Client: What sort of surface does this antibody Fv cover on its target, the RlpA-like double-psi beta-barrel domain-containing protein from Wallemia?

Target sequence: MFYKSIVVAAIASMVAAAPTQTGAPAAKRSADSYGNQATWYNAETGNRGACGQYLSNDDRFVAVGFGSPIPCGQWMGFNVNGVTSYGYVADKCAACANNHYDMSEALFTDLGSMPQGVLNDVWAWQLD

Starting design: VH: QVQLQESGPGLVKPSQTLSLTCSFSGFPGSSRSYDDGWIRQPSGKGLEWLAYIEPDGSTDYNPSLKSRLTISKDTSKNQVSLKITSVTAADTAVYFCARKSFTGIHYWGQGTLVTVSS VL: DIQMTQSTSSLSASVGDRVTITCRASQRIDNNLAWYQQKPGKAVKLLIYYSLVLRSGVPSRFSGSGSGTDYTLTISSLQQEDFATYFCQQNYDTHPTFGQGTKLEIK

Consultant: It covers polar loops and a neighbouring aromatic patch. In the loops, the heavy chain meets target Arg48, Tyr54, Ser56, Asp58 and Asp59. On the strands, heavy CDR-H3 and the light chain share target Trp75, Tyr86 and Tyr88. Numbering is sequential along each chain and follows no antibody scheme. The structures and every shift in binding are computed predictions, unconfirmed by measurement.

Client: The first step is light L52D, in CDR-L2, where the leucine has no lasting contact with the target. How does it fare?

Consultant: Predicted binding is far weaker, and the variant has no reliable placement on the target. The position lies near target Ala24, Pro25 and Tyr86, so a charged carboxylate may be a poor match for largely nonpolar surroundings. The starting design remains the baseline, meaning the best design so far, on which each replacement is made.

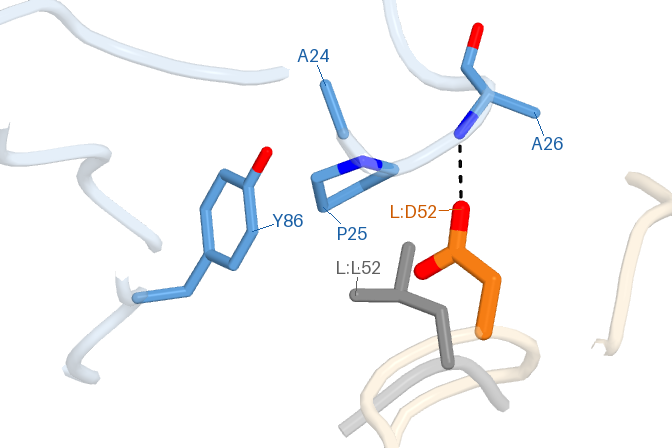
Light L52D near target Ala24, Pro25, Ala26 and Tyr86, with the old side chain in gray, the new one in orange and target residues in blue. In every panel, a dashed line is a polar contact in that particular model; some don't hold up in repeat predictions, and the text doesn't count them.

Client: In the same loop, light Tyr50 rests against target Trp75. What does Y50S do?

Consultant: It ranks far worse, with no dependable bound arrangement. Serine keeps a hydroxyl but loses the ring, which suggests that the broad aromatic surface is what suits the tryptophan. The tyrosine stays.

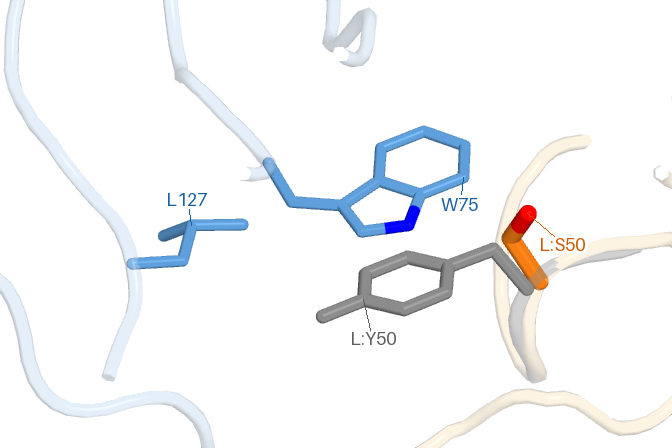
Light Y50S with target Trp75 and Leu127, the variant superimposed on the earlier design's pose.

Client: Heavy Pro55, in CDR-H2, lies against target Tyr54. What about P55F?

Consultant: This replacement is predicted to be strongly deleterious and is dropped. The complex is too uncertain for new contacts to be read. Proline is compact and restricts the backbone, so phenylalanine may crowd the target tyrosine or alter the loop's shape.

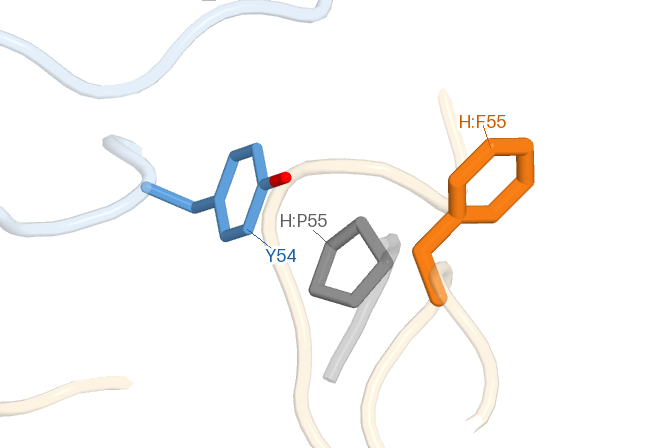
Heavy P55F beside target Tyr54.

Client: Its neighbour, heavy Glu54, forms a salt bridge with target Arg48. How does E54W compare?

Consultant: The variant is predicted to bind far more weakly, and no convincing complex emerges. Tryptophan removes the negative charge and adds considerable bulk, and either could be responsible. The baseline keeps its glutamate.

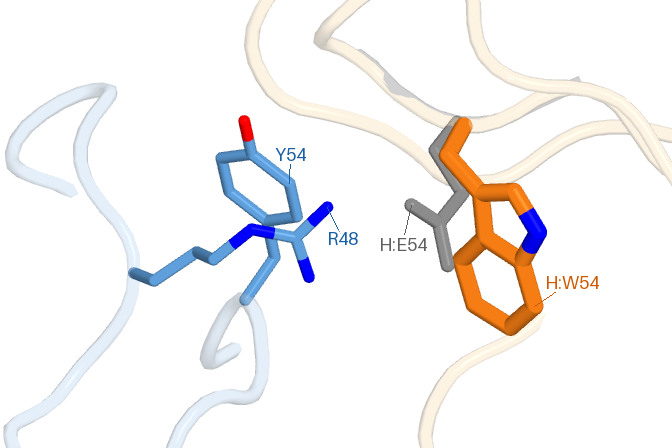
Heavy E54W with target Arg48 and Tyr54, the variant superimposed on the earlier design's pose.

Client: Heavy Asp56 also makes a salt bridge to target Arg48, and it leans on target Tyr54. What happens with D56S?

Consultant: It is predicted to be neutral, so the baseline is unchanged. Serine only grazes those two residues. This salt bridge therefore seems dispensable, perhaps because heavy Glu54 already offers the arginine a charged partner.

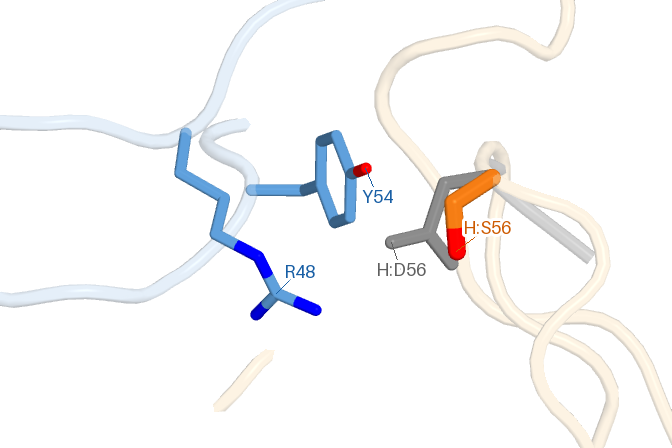
Heavy D56S with target Arg48 and Tyr54, the old binder superimposed on the new pose.

Client: The next step is heavy Y34F+Y107L. Tyr34, in CDR-H1, hydrogen-bonds to target Ser56 and Asp58 and presses against that serine. Tyr107, in CDR-H3, also hydrogen-bonds to target Asp58.

Consultant: The pair ranks worse and is not kept. Heavy Phe34 still lies against target Ser56 but makes no hydrogen bonds, while heavy Leu107 has no persistent contact. Losing the hydroxyls around target Asp58 is a plausible cause, although this step cannot divide the cost between the replacements.

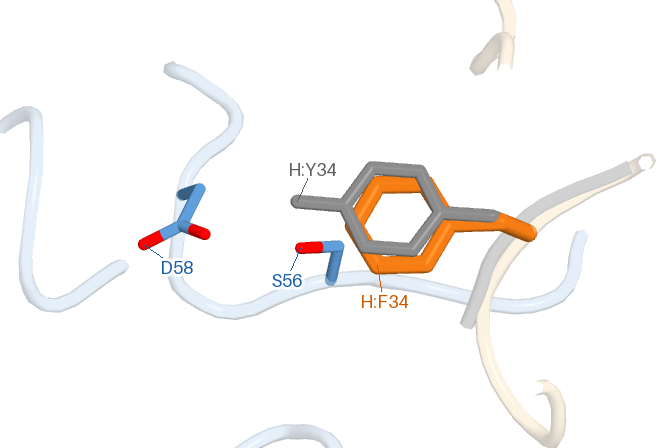
Heavy Y34F with target Ser56 and Asp58, the old binder superimposed on the new pose.

Client: Back at heavy Asp56, with its contacts to target Arg48 and Tyr54, what does D56P give?

Consultant: Much weaker predicted binding, with no trustworthy pose, so aspartate stays. Since serine is tolerated, the lost charge is unlikely to explain this alone. Proline lacks a backbone amide hydrogen and allows few backbone angles, so it may distort CDR-H2.

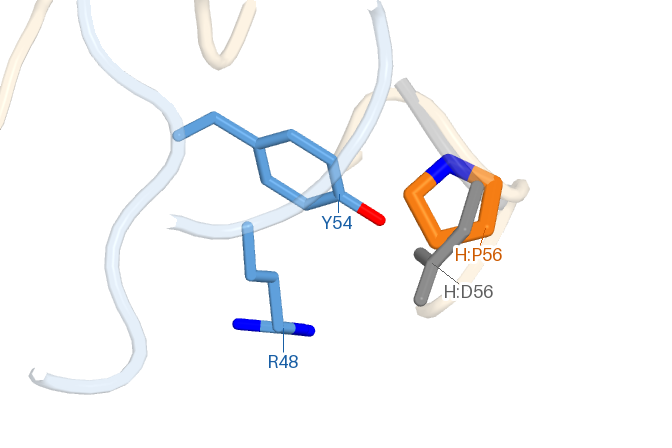
Heavy D56P beside target Arg48 and Tyr54.

Client: What about heavy P55I + light Y50L? The proline touches target Tyr54, and the light tyrosine touches target Trp75.

Consultant: Together they rank far worse, and neither is carried forward. The binder's position is unresolved. Both new side chains are hydrophobic, which hints that shape matters at one or both sites, but their effects cannot be separated here.

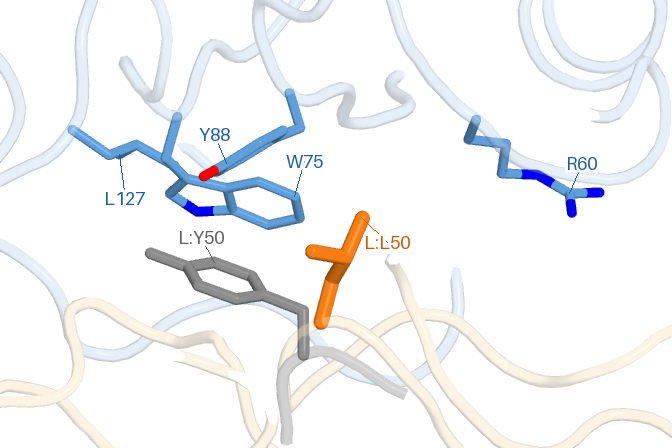
Light Y50L among target Arg60, Trp75, Tyr88 and Leu127.

Client: Light Leu52 still has no regular partner on the target. How does L52F fare?

Consultant: It is predicted to be beneficial and becomes the baseline. Light Phe52 settles against target Ala24, Pro25 and Tyr86. The larger ring probably reaches a nonpolar patch that leucine cannot engage steadily and that aspartate does not suit. Elsewhere, heavy Phe102 gains contact with target Asp59, and the backbone of light Leu54 hydrogen-bonds to target Arg60, while heavy Thr103 loses contact with target Trp75.

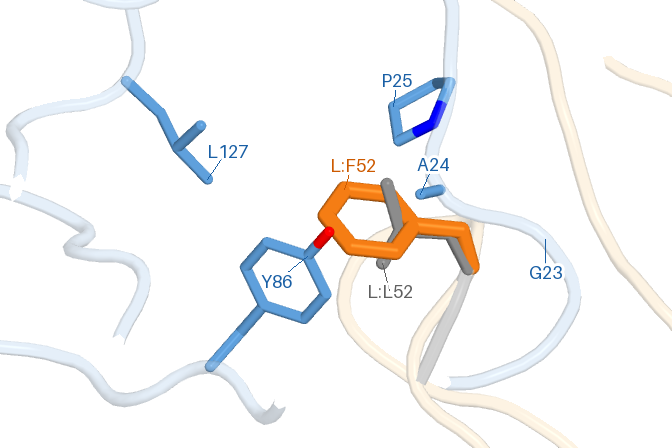
Light L52F among target Gly23, Ala24, Pro25, Tyr86 and Leu127.

Client: Light Asn31, in CDR-L1, makes no consistent contact. What does N31R do?

Consultant: The variant is predicted to bind more tightly, so light Arg31 joins Phe52 in the baseline. It forms a salt bridge with Asp128, the last residue of the target sequence. Arginine likely supplies both the reach and the positive charge that asparagine lacks.

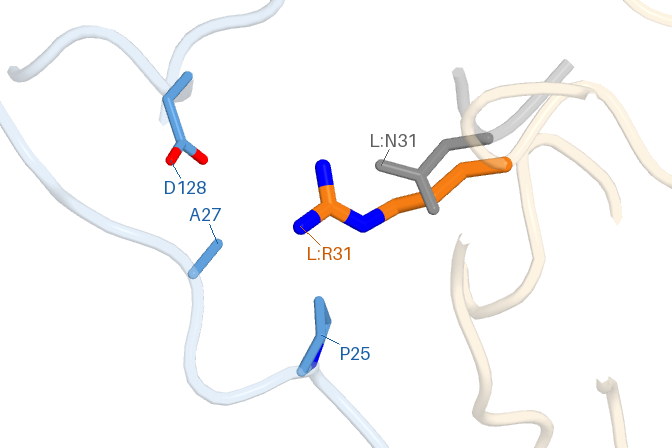
Light N31R near target Pro25, Ala27 and Asp128.

Client: On this baseline, light Tyr50 still sits against target Trp75. And Y50V?

Consultant: That is predicted to be strongly deleterious, leaving no well-defined complex, and tyrosine is retained. Valine is nonpolar but short and branched. Like serine, it probably cannot cover the tryptophan as a flat ring does.

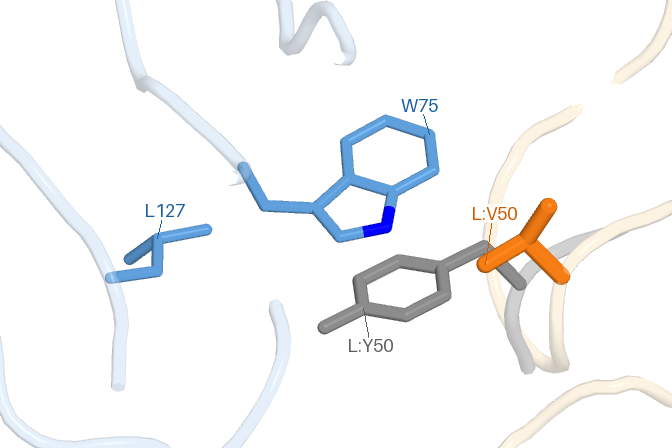
Light Y50V beside target Trp75 and Leu127.

Client: Heavy Ser101, in CDR-H3, hydrogen-bonds to target Asp59. What comes of S101T?

Consultant: It ranks better and enters the baseline. Threonine preserves the hydrogen bond and also fits against target Asp59. Its extra methyl group may fill a little space while helping to hold the hydroxyl in place.

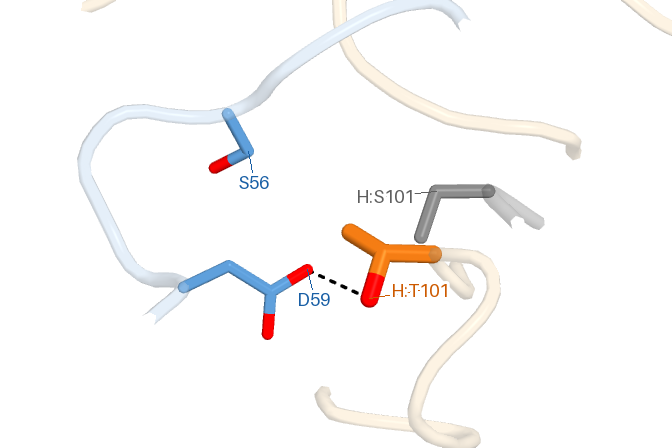
Heavy S101T beside target Ser56 and Asp59.

Client: Light Tyr49 is a framework residue that now hydrogen-bonds to target Arg60 and touches target Trp75. How does Y49F compare?

Consultant: Predicted binding is about the same, and the baseline keeps tyrosine. Phenylalanine loses the hydrogen bond but lies against both target residues. The hydroxyl apparently adds little, or the ring's contact with the arginine makes up for it.

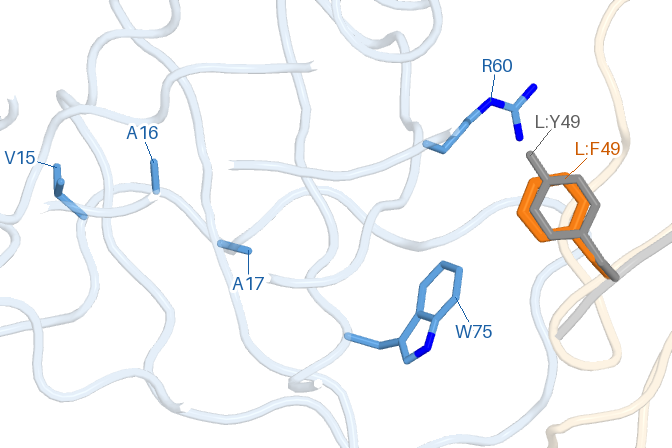
Light Y49F with target Val15, Ala16, Ala17, Arg60 and Trp75.

Client: Heavy Tyr107 has its hydrogen bond to target Asp58. What about Y107I?

Consultant: The variant is predicted to bind more weakly and is set aside. Isoleucine, like leucine earlier, finds no stable contact. Because this replacement stands alone, it gives clearer evidence that tyrosine's length and hydroxyl are useful for reaching the aspartate.

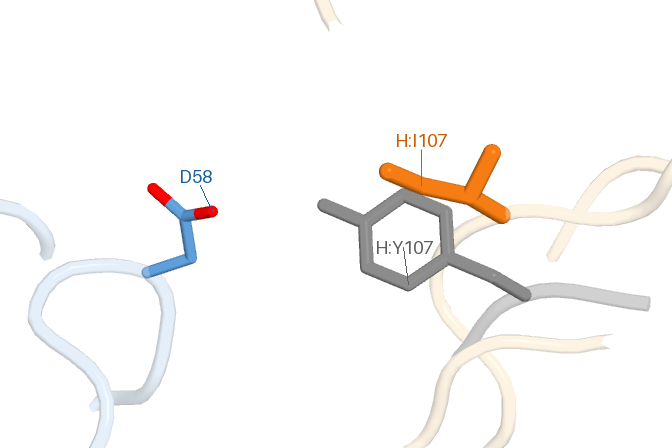
Heavy Y107I beside target Asp58.

Client: Heavy Thr101 both touches and hydrogen-bonds to target Asp59. What happens with T101H?

Consultant: It ranks far worse, and its bound position is uncertain, so threonine stays. Histidine can form hydrogen bonds, but its ring is probably too large or wrongly oriented for a site that accommodates serine and threonine.

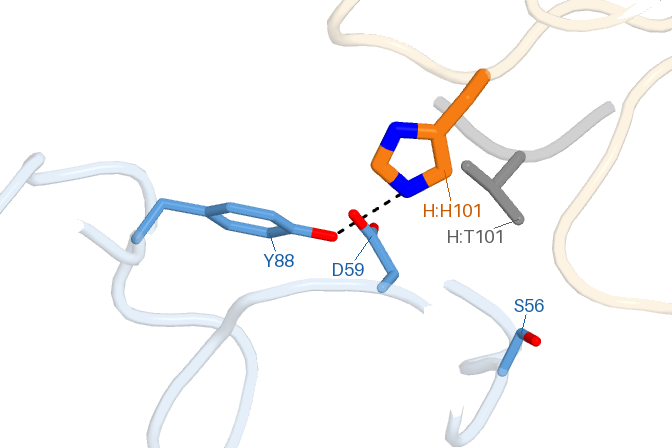
Heavy T101H among target Ser56, Asp59 and Tyr88.

Client: How does light Y50L fare on its own, replacing the tyrosine against target Trp75?

Consultant: Predicted binding is far weaker, and the baseline holds. Leucine does touch target Trp75, but the binder shifts, and the backbone hydrogen bond from light Leu54 to target Arg60 disappears. Taken with serine and valine, this suggests that the aromatic ring helps set how the light chain sits, beyond offering a hydrophobic surface.

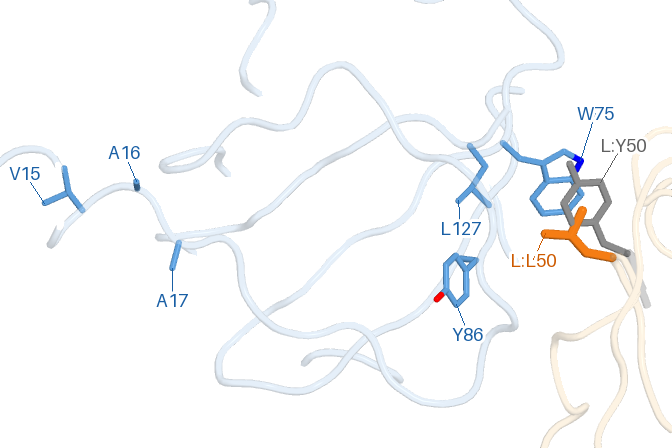
Light Y50L with target Val15, Ala16, Ala17, Trp75, Tyr86 and Leu127.

Client: What about light N32Y+Y49V? Asn32, in CDR-L1, has no sustained contact, while Tyr49 hydrogen-bonds to target Arg60 and rests on target Trp75.

Consultant: The pair is predicted to be beneficial, and both are carried forward. Light Tyr32 only brushes target Gly73 and Trp75. Light Val49 makes only faint contact with that tryptophan and loses the hydrogen bond. These contacts do not explain the gain, and neither replacement can be credited alone.

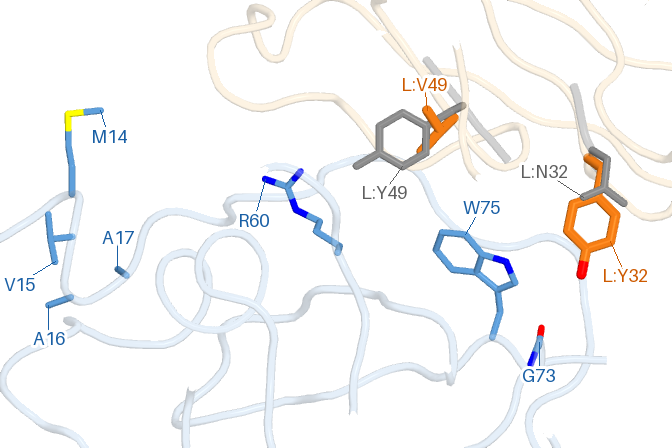
Light N32Y+Y49V with target Met14, Val15, Ala16, Ala17, Arg60, Gly73 and Trp75.

Client: Which design ranks best overall?

Consultant: The one carrying heavy S101T and light N31R+N32Y+Y49V+L52F. It ranks far better than the start, and its interface is predicted with confidence. In this complex, light Phe52 lies against target Gly23, Pro25, Tyr86 and Leu127. Light Arg31 hydrogen-bonds to the backbone of target Asp128, so the earlier salt bridge is not a fixed feature. The backbone of light Leu54 now bonds to target Gln21, and light Ser56 bonds to target Arg60.

Its sequences are: VH: QVQLQESGPGLVKPSQTLSLTCSFSGFPGSSRSYDDGWIRQPSGKGLEWLAYIEPDGSTDYNPSLKSRLTISKDTSKNQVSLKITSVTAADTAVYFCARKTFTGIHYWGQGTLVTVSS VL: DIQMTQSTSSLSASVGDRVTITCRASQRIDRYLAWYQQKPGKAVKLLIVYSFVLRSGVPSRFSGSGSGTDYTLTISSLQQEDFATYFCQQNYDTHPTFGQGTKLEIK

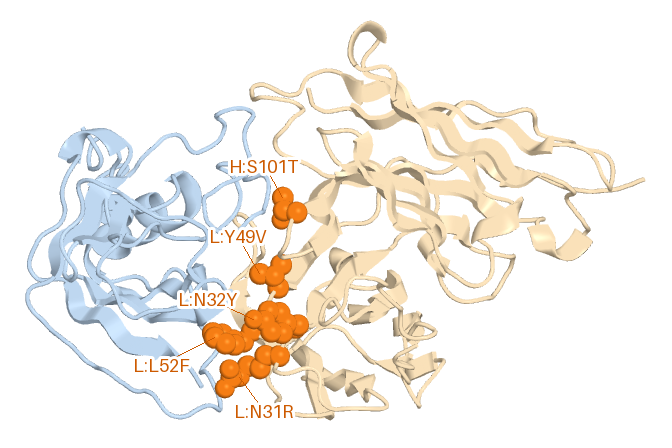
The whole final complex, with the target in pale blue, the binder in pale orange and side chains that differ from the start as orange spheres.

Client: So what does this target want from a binder?

Consultant: At its acidic loop, the predictions favor hydrogen-bond donors of the proper size. Heavy Tyr34 and Tyr107 reach target Asp58, with the clearer evidence for Tyr107. Target Asp59 is met by heavy Thr103, His106 and position 101, where a small hydroxyl side chain is preferred, threonine above serine. Around target Arg48 and Tyr54, they favor acidic heavy Glu54 and compact Pro55, while heavy position 56 accepts aspartate or serine.

On the strands, they favor aromatic rings: light Tyr50 against target Trp75, and light Phe52 by target Tyr86 and the nearby loop residue Pro25. Heavy Phe102 covers target Tyr88, though no step varies it. Arginine suits light position 31, near target Asp128, and light position 49 can be phenylalanine, or valine when paired with light Tyr32.

The predictions argue against small or aliphatic residues at light 50, aspartate at light 52, bulky rings at heavy 54, 55 and 101, proline at heavy 56, and aliphatic side chains at heavy 107.